The target, an AlpA family phage regulatory protein, poses a mixed chemical problem. One helix places proline and tyrosine rings among positively charged side chains, while a nearby strand offers backbone groups and asparagine amides. A binder has to cover the nonpolar surface while finding partners for the polar groups it buries.

The target sequence is: MEPTTRKLHNLKTVSSLLDMSAPTIYRRIKNDPNFPKPHLVGGNNFWTDAQINDYIERIESGCYSS

The starting binder, a nanobody, is: QVQLQESGGGLVQAGGSLRLSCAASGSFSSLIYMGWYRQAPGKEREQVAGIDSGGGTDYADSVKGRFTISRDNDTVYLQMNSLKPEDTAVYYCAALDELGYGPDDDFDYWGQGTQVTVSS

A model of the two together, with the target as the first chain:
Amino acid sequence: MEPTTRKLHNLKTVSSLLDMSAPTIYRRIKNDPNFPKPHLVGGNNFWTDAQINDYIERIESGCYSS
Amino acid sequence: QVQLQESGGGLVQAGGSLRLSCAASGSFSSLIYMGWYRQAPGKEREQVAGIDSGGGTDYADSVKGRFTISRDNDTVYLQMNSLKPEDTAVYYCAALDELGYGPDDDFDYWGQGTQVTVSS
């Protein structure tokens, strides 16, 4: 398996990758300091691969707490 | 109680433009995210565009470059250009309240919807 290169993900992709709806994502942004916050790029919100992968890894390892 | 009031829908020919507005009123705290969703007959409701309190936007792939969401405090707008028959749907405004009681996977408030019909 080739490693994931650096990509920017929009809300739709993040929603699919995390299986979370837009309201869930935005509630997590507000209420969970460990939830990745988007970067504003050209007027649109994006998340980096690193942000998403790090979040998933924290969940897999059990290190995540809200 | 909180109300979202959509306006600006209607009938337009393909290639035309419409501008939707949605104004929030009532006893909400802070609307941290507002968006537009649409539902065509026989289809599931799908996201069209959204905007957060910091001005960050998101768009469905099918509308990017044609639709522009904008926001002035608690009123959200959707400028729809280069409209296609497949954009025909009921368009709903939705909002997430910072202190809302809604389900984790749903918005706190929904508007009643406004019909957009694009004829070929």

Residues are numbered sequentially along each chain, without an antibody numbering scheme. All structures and outcomes here are computed from models of the interface, and none is measured.

Initially, the binder's CDR2 loop pairs with the backbone of target Gly43 and Asn45, while CDR3 lies along the helix, meeting target Pro23, Thr24, Tyr26, Arg27, Arg28 and Lys30. Each candidate mutates the best design so far and is compared with it.

The first candidate, p.Asp52Asn/p.Gly54Asp/p.Gly102Ser, has much higher predicted affinity. In CDR2, Asn52 keeps the aspartate's contact with target Tyr26 and its hydrogen bond to Asn45. Asp54 and, in CDR3, Ser102 only graze the target. New hydrogen bonds link binder Gly56 to target Asn45, and binder Asp58 to target Tyr26 and Asn45. This network may outweigh the lost salt bridge between binder Asp104 and target Arg28, although no single mutation can be credited. All three carry forward.

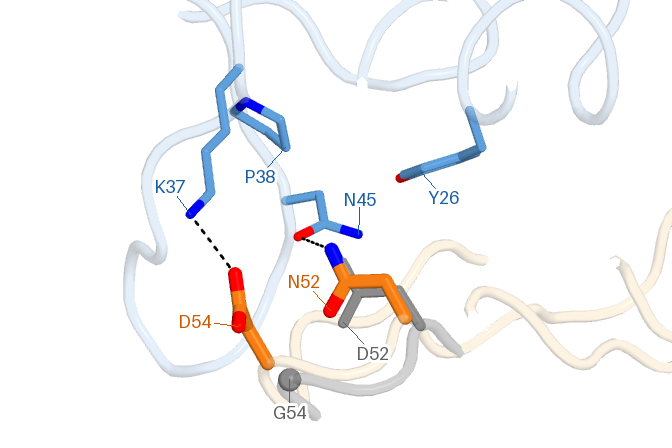
The p.Asp52Asn and p.Gly54Asp mutations near target Tyr26 and Asn45, with old side chains in gray, new ones in orange and target residues in blue. Throughout, dashed lines are the polar contacts of just the one model drawn; the text goes by what most predictions agree on, which may be fewer bonds.

With p.Leu96Ile/p.Leu99Asn/p.Phe107Met, all in CDR3, predicted binding is reduced. Ile96 still meets target Pro23, Tyr26 and Arg27, Met107 replaces the ring against Pro23, and position 99 remains without a steady partner. Farther away, binder Asn52 and Gly56 lose their hydrogen bonds to target Asn45, which may contribute.

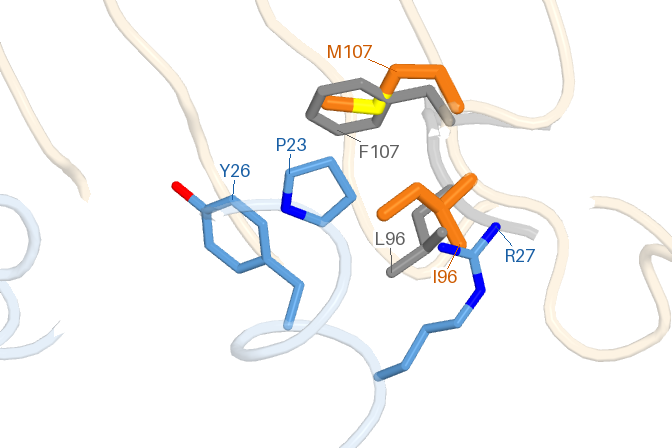
The p.Leu96Ile and p.Phe107Met mutations beside target Pro23, Tyr26 and Arg27.

The CDR3 mutation p.Glu98Trp is predicted to destabilize the complex greatly. Both side chains rest against target Lys30, so the contacts reveal little. A bulky, neutral indole may suit this positively charged neighborhood less well than a flexible acid.

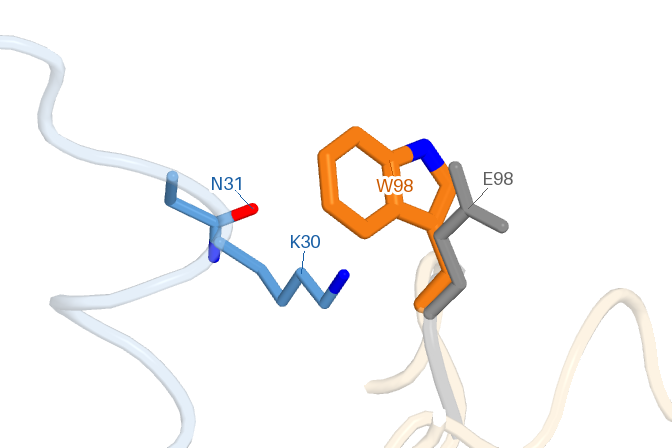
The p.Glu98Trp mutation with target Lys30 and Asn31.

On its own, p.Leu96Ile gives a much lower predicted affinity. Leucine reaches target Pro23, Tyr26 and Arg27, whereas isoleucine here reaches only Pro23, and binder Gly56 loses its bond to target Asn45. Isoleucine branches closer to the backbone, which seems to fit poorly among these particular neighbors.

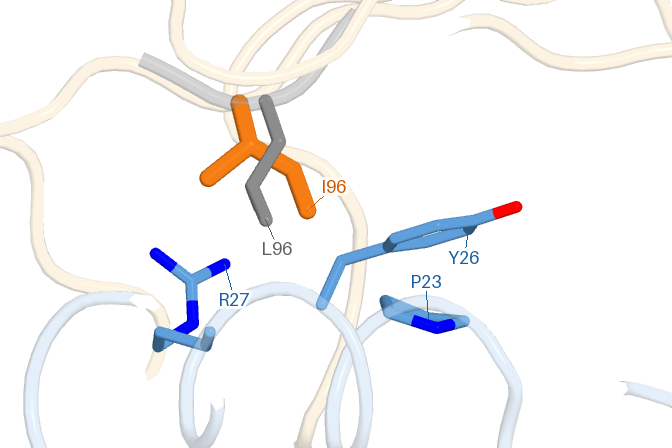
The p.Leu96Ile mutation facing target Pro23, Tyr26 and Arg27.

The candidate p.Ile32Asp/p.Glu98Met/p.Phe107Val is expected to be a far weaker binder. Asp32 in CDR1 adds a salt bridge to target Lys30, and Met98 extends its reach to Tyr26 and Arg27. However, the small Val107 scarcely reaches target Pro23, binder Asn52 leaves target Tyr26, and both Asn52 and Gly56 lose their bonds to target Asn45. The local gains apparently fail to repay these losses.

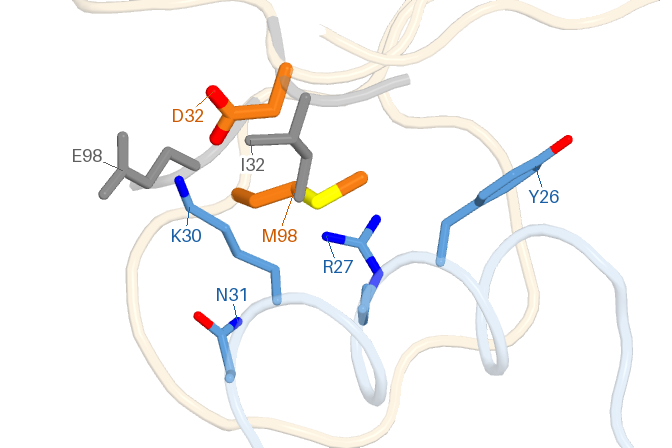
The p.Glu98Met and p.Ile32Asp mutations near target Tyr26, Arg27 and Lys30.

Predicted binding also drops sharply with p.Leu99Asp/p.Asp105Ser/p.Asp106Ile. Asp99 finds no steady partner, Ser105 stays as peripheral as its predecessor, and Ile106 gains a backbone hydrogen bond to target Arg27. Removing acids near a basic helix may be costly, as may the renewed loss of the Asn52 and Gly56 bonds to target Asn45.

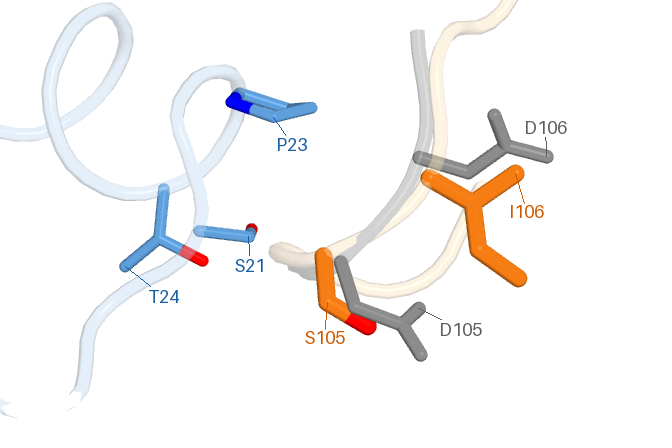
The p.Asp105Ser and p.Asp106Ile mutations beside target Ser21, Pro23 and Thr24.

Combining p.Thr57Ile/p.Leu96Ile/p.Ser102Gly/p.Phe107Tyr improves predicted binding. Ile57 in CDR2 gives up threonine's side-chain hydrogen bonds to target Gly43 and Asn44 but preserves the backbone pairing. Ile96 meets target Pro23 and Arg27, Tyr107 keeps a ring against Pro23, and Gly102 remains marginal. Binder Asp104 regains a hydrogen bond to target Thr24 and its salt bridge to Arg28, suggesting that CDR3 settles differently. All four carry forward, including an isoleucine that was unfavorable alone: a mutation's effect has to be judged in context.

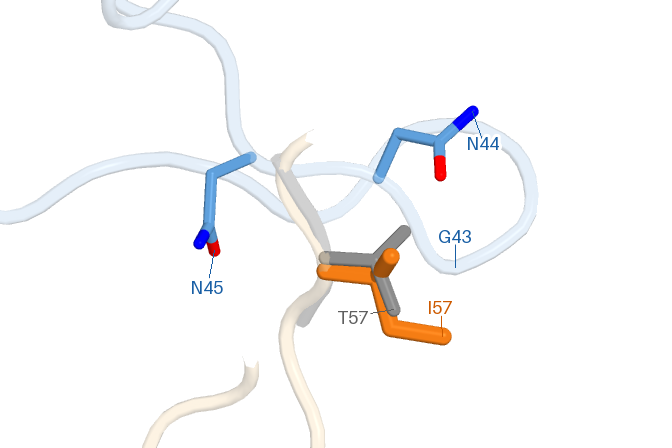
The p.Thr57Ile mutation alongside target Gly43, Asn44 and Asn45.

For p.Tyr59Arg/p.Pro103Ala/p.Asp104Asn/p.Tyr107Leu, predicted affinity is much lower. Arg59 in CDR2, like tyrosine, only brushes target Asn44, and Ala103 retains the backbone bond to Arg27. Asn104 keeps backbone bonds to target Thr24 but loses the side-chain bond there and its links to Arg27 and Arg28. Leu107 still meets Pro23, though without a ring. Any of these mutations could contribute.

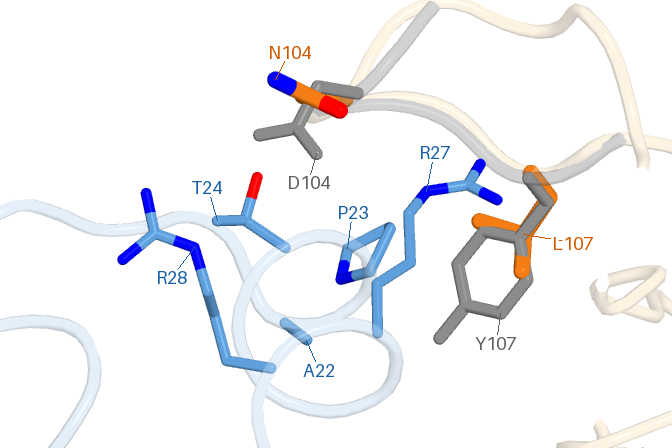
The p.Asp104Asn and p.Tyr107Leu mutations near target Pro23, Thr24, Arg27 and Arg28.

The single mutation p.Asn52Ile is predicted to stabilize the complex and is carried forward. By now Asn52 lies against target Tyr26 without bonding to Asn45, so a hydrocarbon plausibly suits the spot better than an amide lacking a target partner. Binder Gly56 loses its bond to target Asn45, but Asp58 now nestles against that residue. Target Tyr26 also gains contact with binder Ile96 and a hydrogen bond from framework Gln47.

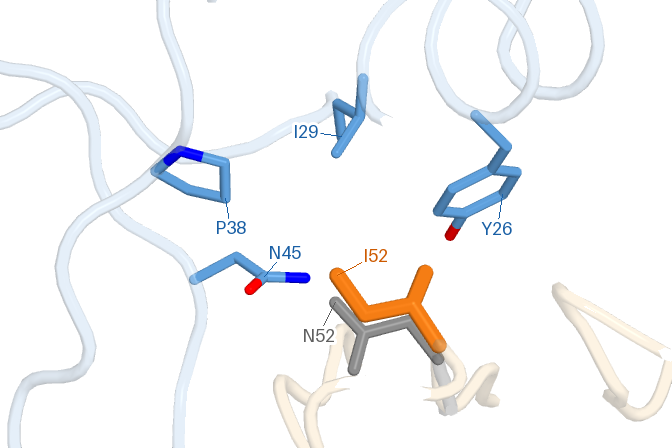
The p.Asn52Ile mutation among target Tyr26, Ile29, Pro38 and Asn45.

A large loss of predicted affinity follows p.Ile52Asp/p.Ile57Thr/p.Asp58Phe. Asp52 and Thr57 recover their original hydrogen bonds to the target strand. Phe58, however, lies against target Asn10, Leu11 and Lys12, abandoning the aspartate's bonds to Tyr26 and Asn45. Binder Gln47 and Ile96 also release target Tyr26, so weaker enclosure of that ring is a plausible cause.

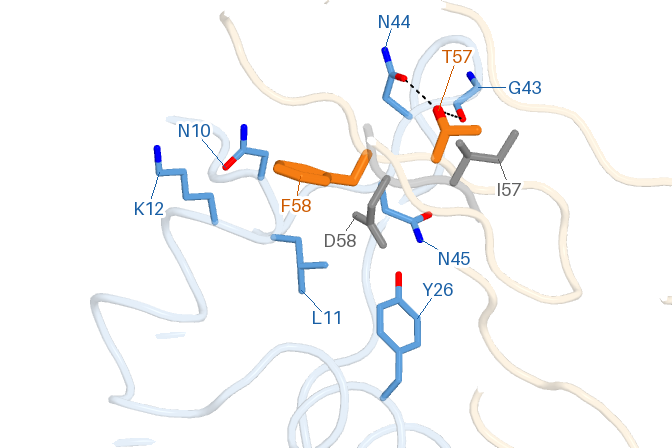
The p.Asp58Phe and p.Ile57Thr mutations with target Leu11, Tyr26, Asn44 and Asn45.

The combination p.Asp58Lys/p.Ile96Tyr/p.Tyr107Trp sharply reduces predicted binding. No reliable bound arrangement emerges, leaving the new contacts unknown. Reversing the charge beside target Tyr26 and Asn45 could be responsible, as could crowding target Pro23 with larger rings.

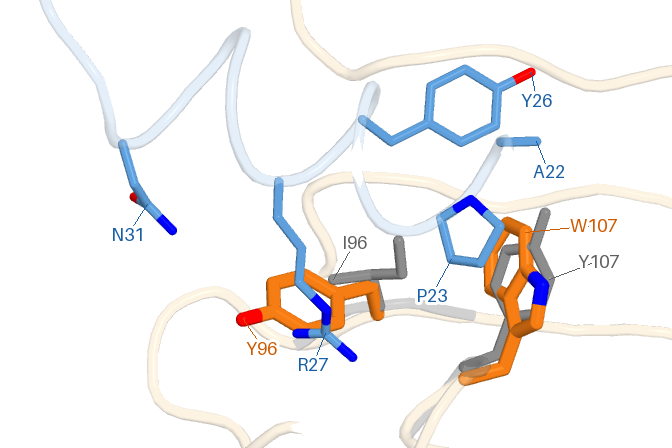
The p.Ile96Tyr and p.Tyr107Trp mutations, overlaid on the earlier design's pose, near target Pro23, Tyr26 and Arg27.

With p.Tyr107Ile alone, the nanobody is expected to be a weaker binder. Isoleucine still touches target Pro23, but binder Pro103 loses its backbone bond to target Arg27, and Asp104 shifts toward Arg27 at the expense of contacts with Thr24 and Arg28. A flat aromatic face may both cover proline better and help position the loop.

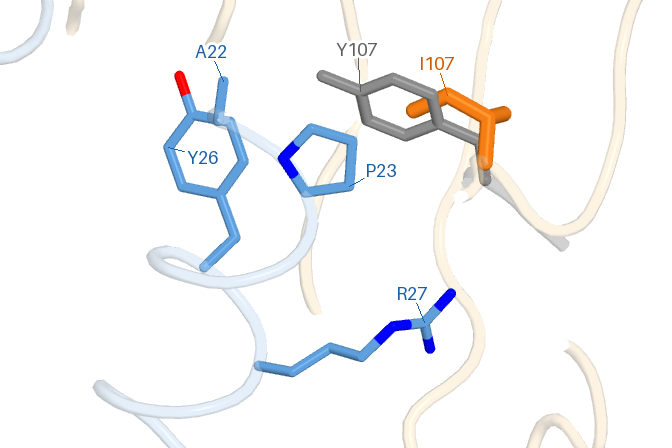
The p.Tyr107Ile mutation beside target Ala22, Pro23, Tyr26 and Arg27.

The mutation p.Asp58Tyr lowers predicted affinity greatly. Aspartate touches target Leu11 and hydrogen-bonds to Tyr26 and Asn45, while tyrosine retains only the Leu11 contact. Binder Asp104 also loses some of its hold on target Thr24. Together with the phenylalanine and lysine candidates, this suggests that position 58 needs a compact hydrogen-bond acceptor.

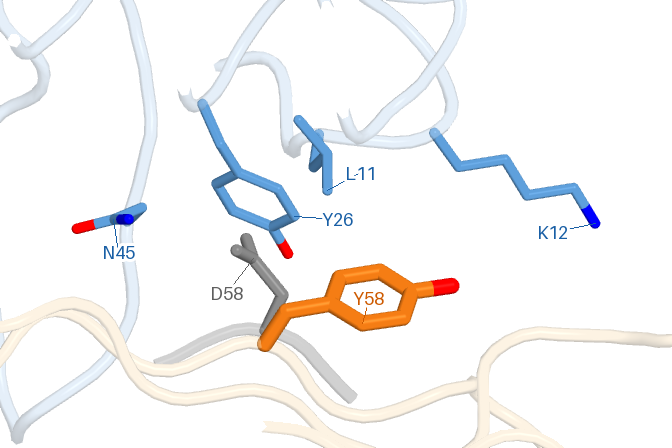
The p.Asp58Tyr mutation among target Leu11, Lys12, Tyr26 and Asn45.

In CDR1, p.Tyr33Phe leaves predicted binding essentially unchanged. Either ring lies against target Tyr26, so the hydroxyl appears dispensable, although binder Glu98 slips away from target Lys30. Tyr33 stays.

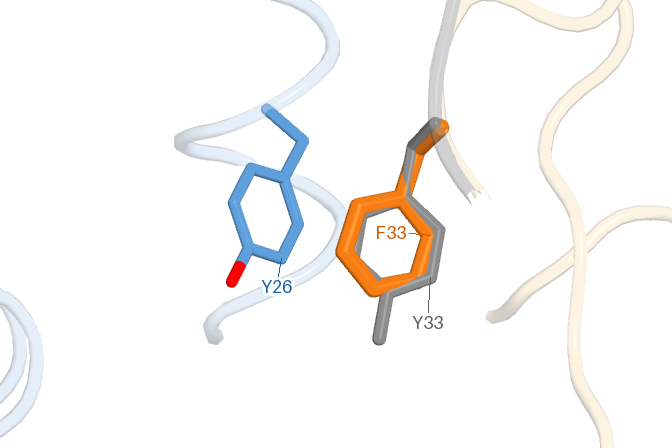
The p.Tyr33Phe mutation next to target Tyr26.

The candidate p.Tyr59Thr/p.Glu98Gln/p.Asp105Thr/p.Tyr107Lys is predicted to destabilize the complex severely. The model cannot place it reliably, so any explanation is tentative. It removes acids near the basic helix and swaps the ring against target Pro23 for a positive charge, which could weaken both attraction and packing.

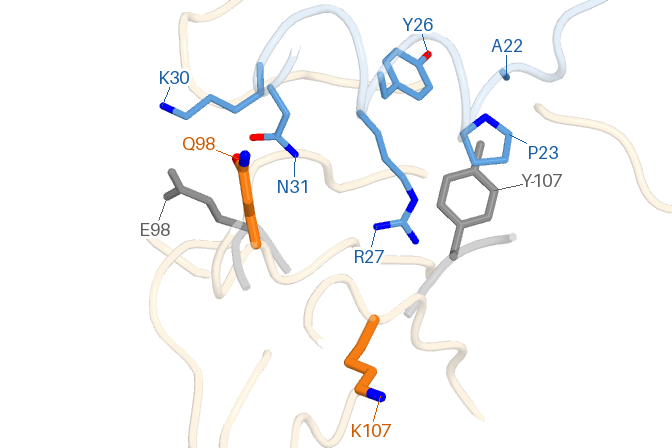
The p.Tyr107Lys and p.Glu98Gln mutations, overlaid on the earlier design's pose, near target Pro23, Arg27 and Lys30.

Predicted affinity is about the same with p.Asp104Gln. Glutamine keeps the backbone bonds to target Thr24 and leans against Arg27, while the side-chain bond to Thr24, the Arg28 salt bridge and the loop's nearby backbone bonds to Arg27 disappear. The salt bridge therefore seems replaceable and is unlikely to explain the earlier CDR3 outcomes by itself. Asp104 stays.

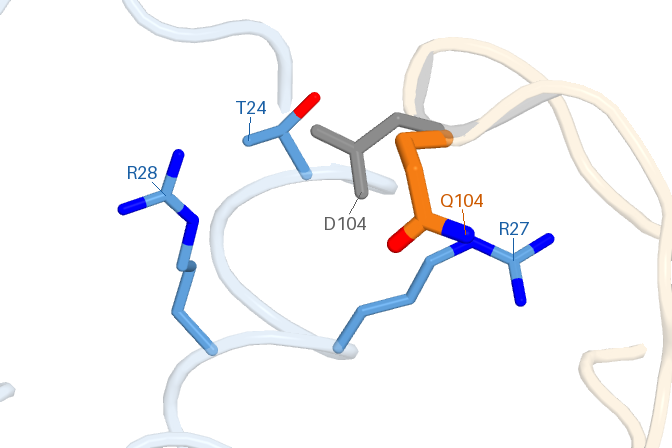
The p.Asp104Gln mutation beside target Thr24, Arg27 and Arg28.

The best design overall carries p.Asp52Ile/p.Gly54Asp/p.Thr57Ile/p.Leu96Ile/p.Phe107Tyr relative to the start. It has a confidently modelled interface and much higher predicted affinity.

Its sequence is: QVQLQESGGGLVQAGGSLRLSCAASGSFSSLIYMGWYRQAPGKEREQVAGIISDGGIDYADSVKGRFTISRDNDTVYLQMNSLKPEDTAVYYCAAIDELGYGPDDDYDYWGQGTQVTVSS

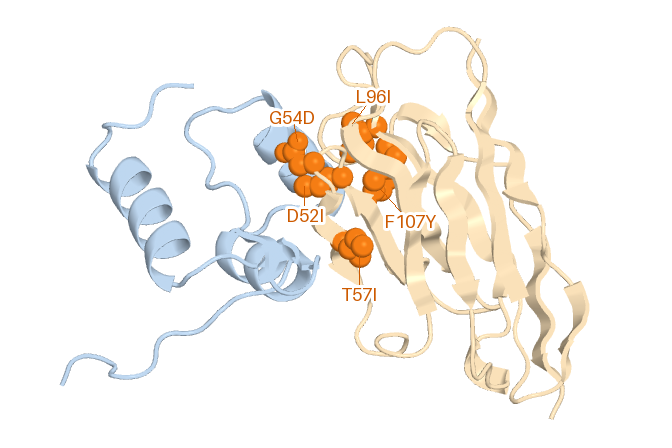
The whole final complex, with the target in pale blue, the binder in pale orange and side chains that differ from the start as orange spheres.

The predictions favor a binder that surrounds target Tyr26 with an aromatic ring at position 33, a nonpolar side chain at 52 and a compact aspartate at 58, which also bonds to target Asn45. Position 57 pairs with the target strand through its backbone and can do without a hydroxyl. Against target Pro23, the models prefer tyrosine or phenylalanine at 107 and an aliphatic residue at 96 whose best shape depends on its neighbors. Binder Glu98 and Asp108 complement target Lys30 and Arg27, while position 104 bonds to target Thr24 through its backbone and accepts aspartate or glutamine. The predictions argue against aromatic rings at 58, tryptophan at 98 and loss of the ring at 107, and, less certainly, against removing several CDR3 acids at once or adding positive charge at the interface.